# A minibinder against a Bacterial toxin 44 domain-containing protein

The surface covered by this binder is a set of strands and neighbouring loops on a Bacterial toxin 44 domain-containing protein from Bacillota. The binder has 66 residues and three helices. All structures and effects on binding are computed, not measured, and reflect how a structure prediction model judges the interface.

Target sequence: MMGIDEGKIIIKNKEINDGMNSSEFISVFSSEVNSYVNGDSKRFNFINPQIINGLSLWVKIVFNKEFLRSIELKNADPTLKNSYENWSDNNVELKRKSHDEWLMNQLGQPSETKPGGINYNYTWGEILSFYDPRGGDTGILINYYKQNA

Starting binder: PVLSEEELDELLEEFLKKITKPTHNNSFALDFLSDEFPDFTDEEFREVARRFLKKYKDYVDELERQ

Predicted starting complex, target first:
């Protein structure tokens, strides 16, 4: 089982889960990521797309202090990239649908469906797809409820 | 436009200082712009983001050709 319903993903044969602190993450992945630190927020982008459960995804990992707060996943298919050259509501919708399909194939029916995405609620956190109108951005977000010290 | 082309070029230079490697992953570029312009409307942010991301993509593409 791929374990995303438990808040787990595997990158480069290493499991990322809410028990991993930022120091452990860096020790394993420092050469694979860009880092960006703003106050207590530590953010890491994987430099290259990662194949996770059959989809090529851009990955961002966010820690608050040492605690994993969120993982953001976005379909890395360049034909769906909705940017500067050709902003397209169609590409936004195709990308959003691709995230929903990837989630539903693994998790089944969502806990909630909204105009901008779908939600799966768990005791440990939530998994959702989203549309952010500010940047015209779509993605998948895995949020972890605990670790608020 | 909300920002001039020269202002966007300056922003790109500032952004490039904050990352370890330019890549086609846009997440940090969007984080950077959100931090720089917390008070922009959605429309202002989208306009700037589209233009900024094009400049960044062009920069990464050029590096890959070298």
């Amino acid at each position: 089982m791929m374990g995303i319903d438990e808040g787990k993903i595997i990158i480069k044969n290493k499991e990322i889960n809410d028990g991993m602190n930022s120091s452990e993450f860096i020790s394993v992945f420092s050469s694979e990521v860009n880092s960006y630190v703003n106050g207590d927020s530590k953010r890491f982008n994987f430099i290259n797309p990662q194949i996770i459960n059959g989809l090529s995804l851009w990955v961002k990992i966010v820690f608050n202090k040492e605690f994993l707060r969120s993982i953001e996943l976005k379909n890395a298919d360049p034909t769906l990239k909705n940017s500067y050259e050709n902003w397209s509501d169609n590409n936004v919708e195709l990308k959003r649908k691709s995230h929903d399909e990837w989630l539903m194939n693994q998790l089944g029916q969502p806990s909630e469906t909204k105009p901008g995405g779908i939600n799966y609620n768990y005791t440990w956190g939530e998994i959702l797809s989203f549309y952010d109108p500010r940047g015209g951005d779509t993605g998948i977000l895995i949020n972890y409820y605990k670790q608020n010290a | 436009p909300v920002l001039s082309e020269e202002e966007l070029d300056e922003l790109l230079e500032e952004f490039l200082k904050k990352i370890t490697k330019p890549t086609h992953n846009n997440s940090f570029a969007l984080d950077f712009l959100s931090d720089e312009f917390p008070d922009f409307t959605d429309e202002e942010f989208r306009e700037v983001a589209r233009r900024f991301l094009k400049k960044y993509k062009d920069y990464v593409d050029e590096l890959e050709r070298q």

Each mutant carries one replacement in the binder and is compared with the template, the best design so far.

## The binder's loops and central helix

Q: The backbone of loop residue F37 hydrogen-bonds to target R134. What does F37Q do?

A: The modelled interface deteriorates sharply, and no reliable pose emerges. Glutamine could make the same backbone bond, so the ring may matter for shaping the loop.

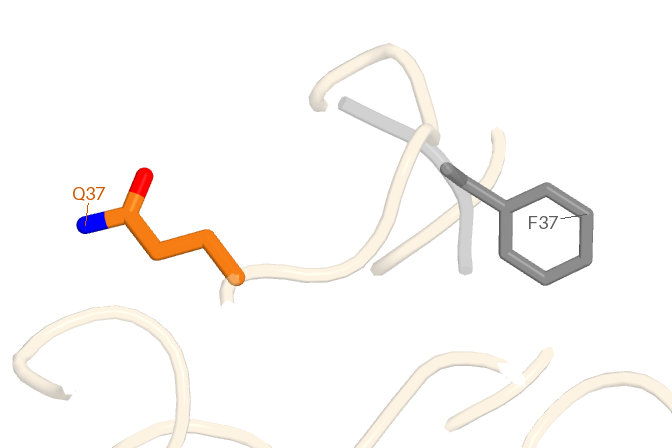
F37Q overlaid on the template's pose, with the old side chain gray and the new one orange; target residues, blue in other close-ups, are too distant to appear. Only one of the repeated predictions is pictured each time, with dashes for its possible hydrogen bonds; only those that persist from model to model count as bonds in the text.

Q: Loop residue K21 packs against target I47, and its backbone hydrogen-bonds to target N34. How does K21H fare?

A: It ranks lower, and its placement is uncertain. Histidine may lack the reach and flexibility to lie along I47.

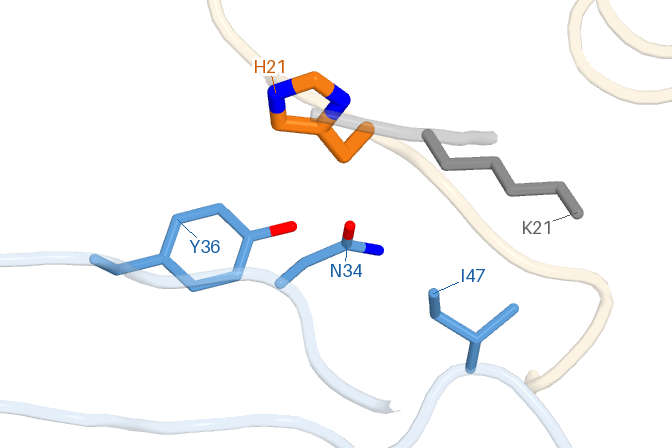
K21H with target N34, Y36 and I47.

Q: L30, in helix 2, only grazes target K74. What follows from L30A?

A: The ranking hardly moves, and the template stays. Alanine has no steady partner, and a few contacts shift elsewhere. The leucine appears dispensable.

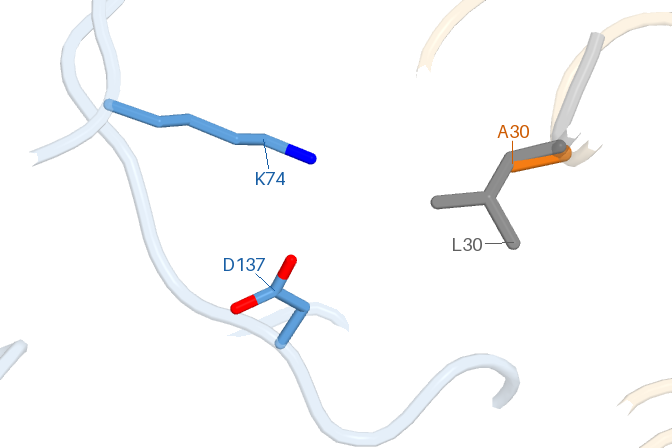
L30A with target K74 and D137.

Q: Loop residue T23 rests against target I47. What happens with T23V?

A: This is a far poorer predicted binder, with no dependable pose. Valine has threonine's shape without its hydroxyl, suggesting that the hydroxyl matters.

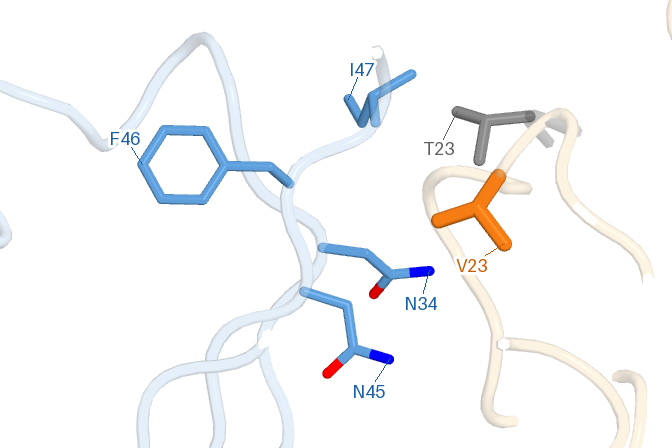
T23V with target N34, N45, F46 and I47.

Q: What about T23I, at the same contact with target I47?

A: It ranks lower. The model cannot place it with confidence, and extra hydrophobic bulk seems no substitute for the hydroxyl.

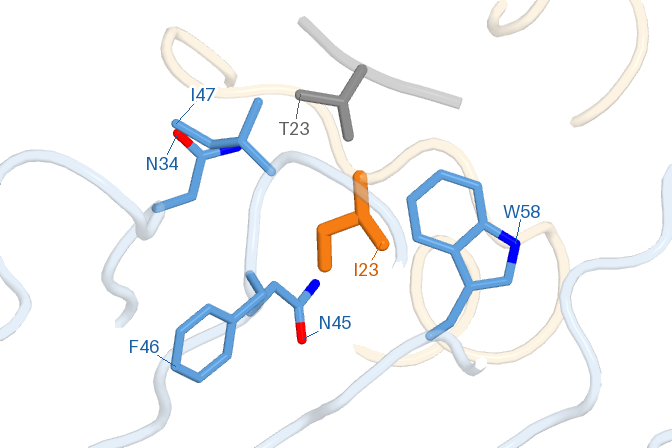
T23I overlaid on the template's pose, with target N34, N45, F46, I47 and W58.

Q: S34, in helix 2, hydrogen-bonds to target R134. How does S34F compare?

A: It is predicted to diminish binding, and the pose becomes uncertain. A bulky nonpolar ring probably suits this charged patch poorly.

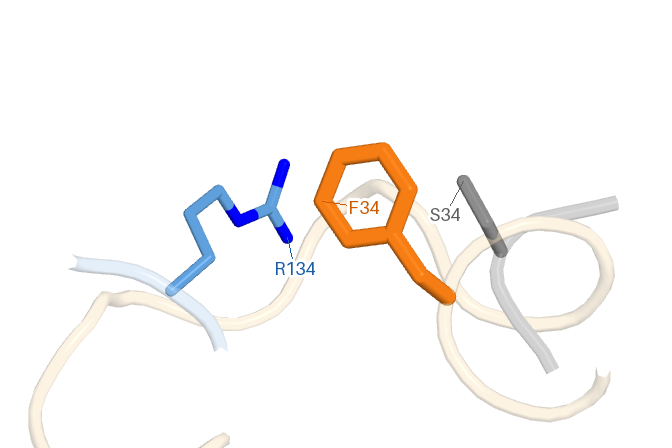
S34F with target R134.

Q: D35, in helix 2, hydrogen-bonds to target Y36. What does D35S change?

A: Predicted binding is about the same, so D35 stays. Serine only brushes Y36, but new contacts may compensate, including a hydrogen bond from binder T23 to the backbone of target I47.

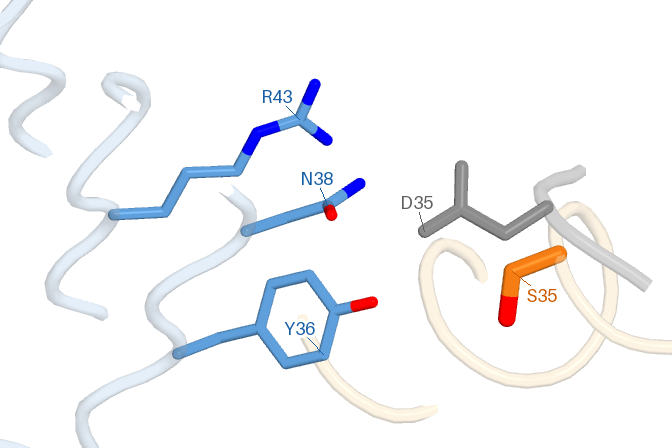
D35S with target Y36, N38 and R43.

Q: D31, in helix 2, forms salt bridges with target R43 and K60. How does D31S fare?

A: The modelled interface deteriorates, leaving no trustworthy pose. The likely cause is the loss of a negative charge between these positive side chains.

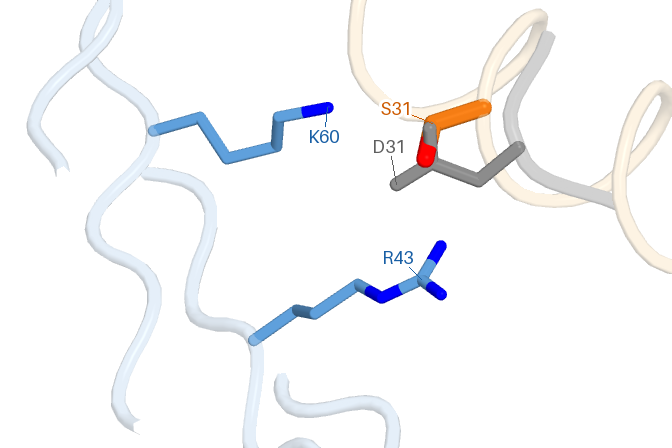
D31S overlaid on the template's pose, with target R43 and K60.

## Around the target's loops and adjoining strands

Q: L53, in helix 3, lightly touches target Y84. What comes of L53F?

A: It ranks about level and is not kept. Although aromatic rings can stack, this one finds no lasting contact with the target.

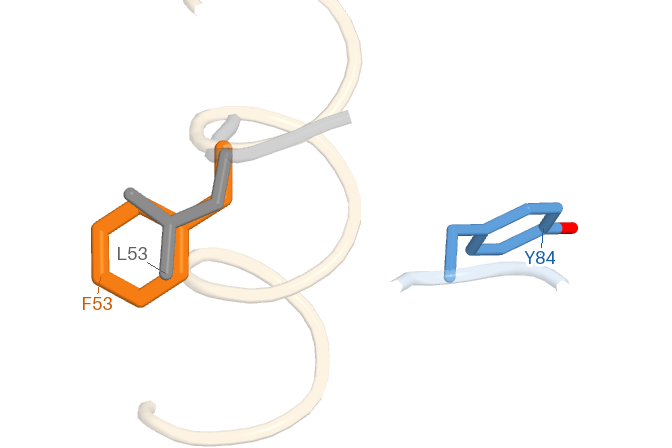
L53F with target Y84.

Q: Binder S34 offers a hydrogen bond to target R134. What does S34K do?

A: The modelled interface improves, and this mutant becomes the template. K34 forms salt bridges with target D132 and D137 and lies against R134. Reaching the acidic pair probably outweighs the repulsion from R134 and the loss of binder D31's bridge to target R43.

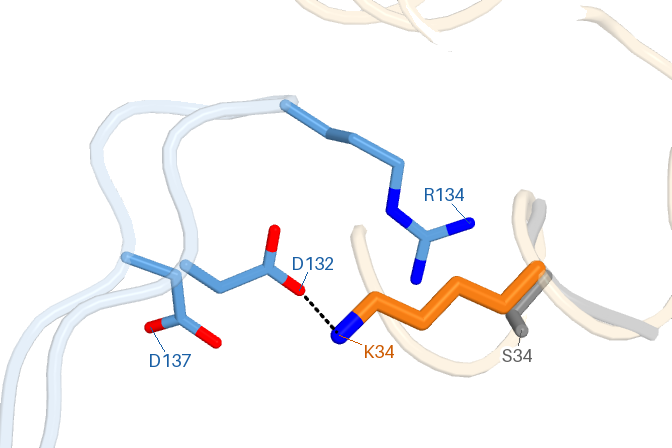
S34K with target D132, R134 and D137.

Q: In this template, binder D35 forms a salt bridge with target R43. What happens with D35Y?

A: It ranks far lower and has no reliable pose. Since serine is tolerated in the earlier template, tyrosine's bulk may matter more than the lost charge.

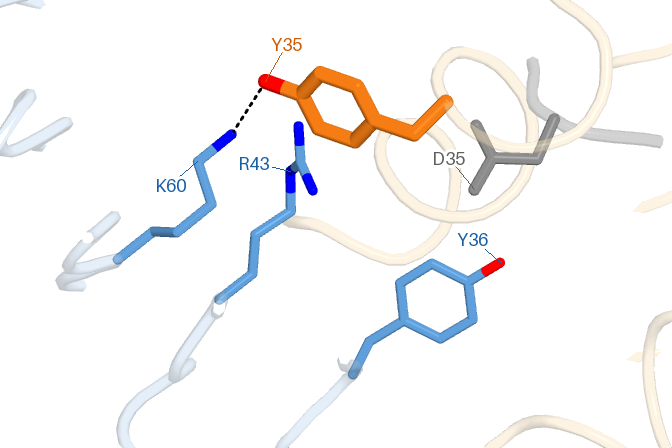
D35Y with target Y36, R43 and K60.

Q: Binder T23 now both packs against target I47 and hydrogen-bonds to its backbone. How does T23M compare?

A: It is predicted to diminish binding greatly, and its placement is unresolved. Like valine and isoleucine, methionine lacks the hydroxyl that this site seems to need.

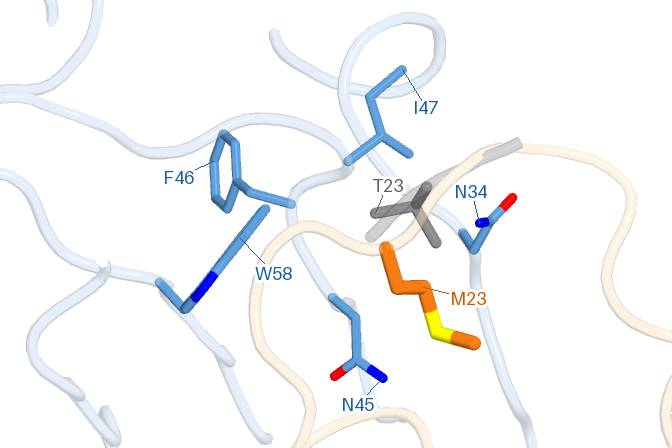
T23M overlaid on the template's pose, with target N34, N45, F46, I47 and W58.

Q: Loop residue N25 hydrogen-bonds to the backbone of target F46 and leans on target W58. What does N25E bring?

A: The mutant is a poorer predicted binder. E25 hydrogen-bonds to W58, packs against target W58 and K74, and forms a salt bridge with target K95. These apparently fail to repay the lost F46 bond and the loss of binder K18's contact with target Y36.

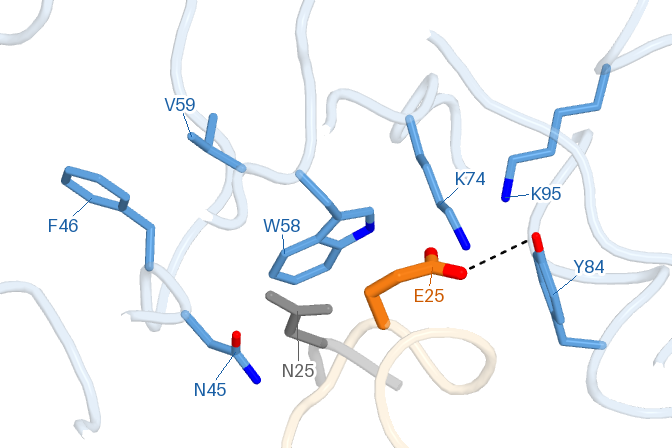
N25E with target residues including F46, W58, K74 and K95.

Q: Binder K34 pairs with target D132 and D137. What is the effect of K34T?

A: The modelled interface deteriorates. Threonine merely skims target R134 and the salt bridges vanish, supporting the idea that length and positive charge count here.

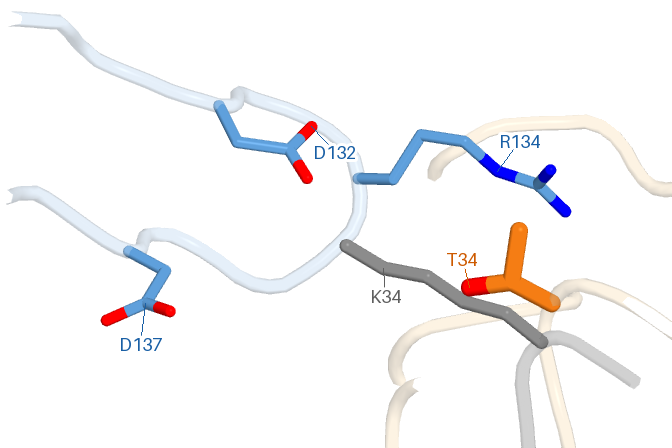
K34T with target D132, R134 and D137.

## Along the binder's third helix

Q: K57 touches target Y84 in the starting design but has no steady partner in this template. How does K57R fare?

A: Predicted binding is essentially unchanged, and K57 stays. Arginine finds no steady partner either, as might be expected at the rim of the interface.

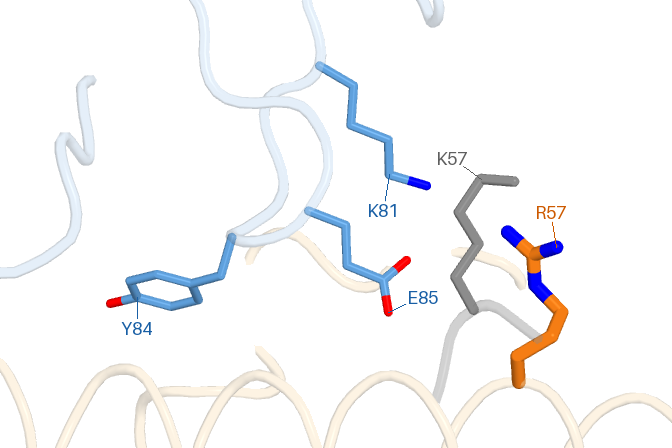
K57R with target K81, Y84 and E85.

Q: D42 makes only glancing contact with target R134. What does D42R do?

A: It is predicted to boost binding greatly and joins S34K in the template. R42 packs against R134, as arginines can despite their like charges. The pose also shifts: binder K18 gains a backbone-to-backbone hydrogen bond with target V37 and contacts with target N38, while binder K21 leaves target S30 and S31. The gain may owe more to this repositioning than to the local contact.

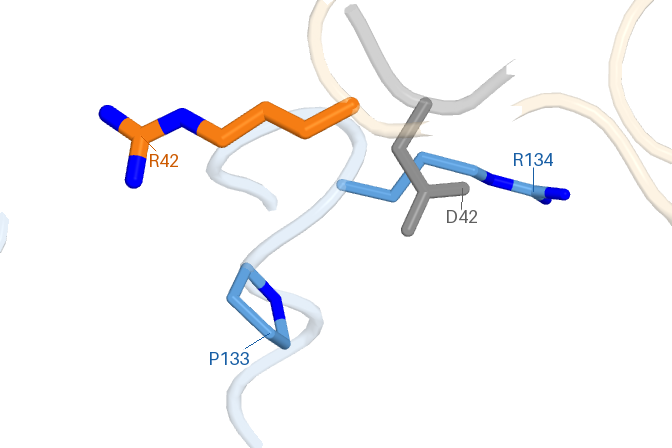
D42R with target P133 and R134.

## Around the target strand bearing Y36

Q: F28, in helix 2, nestles among target N34, S35, Y36, R43, F44, N45 and K60. What follows from F28T?

A: The mutant ranks far lower. Threonine touches Y36 and hydrogen-bonds to N45, but is probably too small to cover the surface that the ring spans.

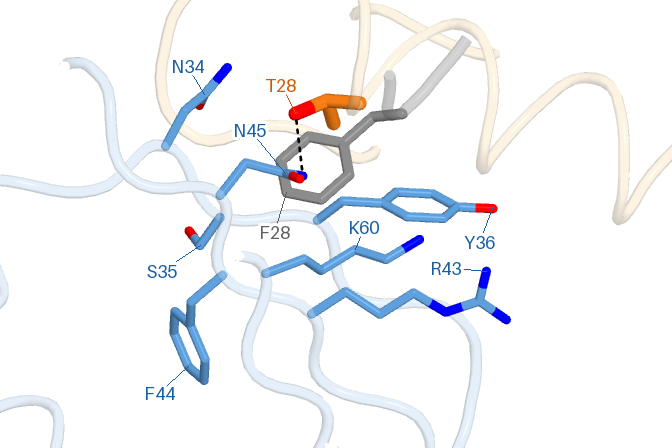
F28T with target N34, S35, Y36, R43, F44, N45 and K60.

Q: Loop residue T20 hydrogen-bonds to both the backbone and side chain of target S35. How does T20S compare?

A: It is a better predicted binder and becomes the template. Serine keeps the bonds to the S35 backbone and trades the side-chain bond for packing, while binder D31 gains contact with target Y36. Losing a methyl group may ease the fit, though the contacts give no clear explanation.

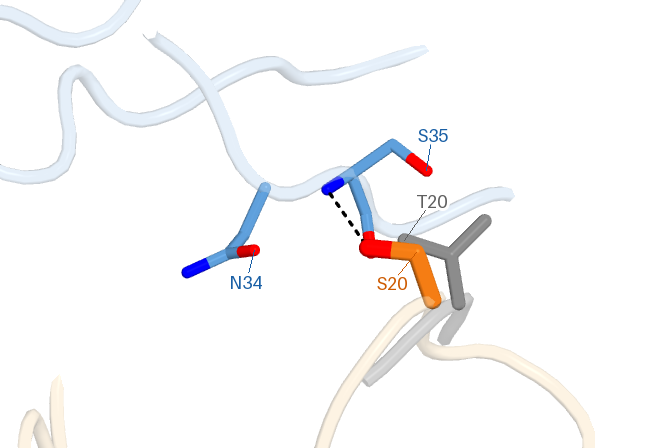
T20S with target N34 and S35.

Q: F32, in helix 2, sits against target Y36. What happens with F32H?

A: The modelled interface deteriorates severely, with no convincing pose. The smaller, more polar ring may weaken packing against Y36 or within the binder.

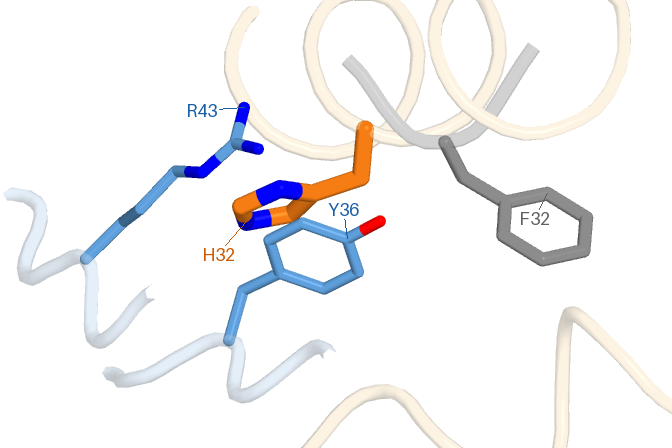
F32H overlaid on the template's pose, with target Y36 and R43.

## The whole interface

The best design is T20S/S34K/D42R, which ranks far higher than the start and has a confidently predicted interface.

Final binder: PVLSEEELDELLEEFLKKISKPTHNNSFALDFLKDEFPDFTREEFREVARRFLKKYKDYVDELERQ

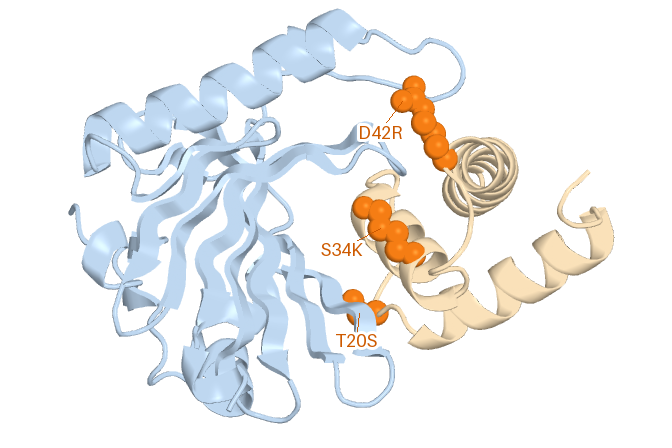
The final complex, with the target pale blue, the binder pale orange and the T20S/S34K/D42R side chains as orange spheres.

On the target's strands, the predictions favor phenylalanines at binder positions 28 and 32, around target Y36, and an acidic residue at 31 facing target R43 and K60. Binder positions 18 and 20 pair with the backbone of target V37 and S35, with serine preferred to threonine at 20.

Around target R134, they favor lysine at binder position 34, reaching target D132 and D137, together with arginine at 42 and phenylalanine at 37. Binder positions 30, 53 and 57 appear indifferent to the replacements tried.

The predictions disfavor bulky rings at binder positions 34 and 35, and polar replacements for F28, F32 or F37. They also favor keeping binder K21, N25 and the hydroxyl-bearing T23, although that evidence comes from templates before the pose shifts.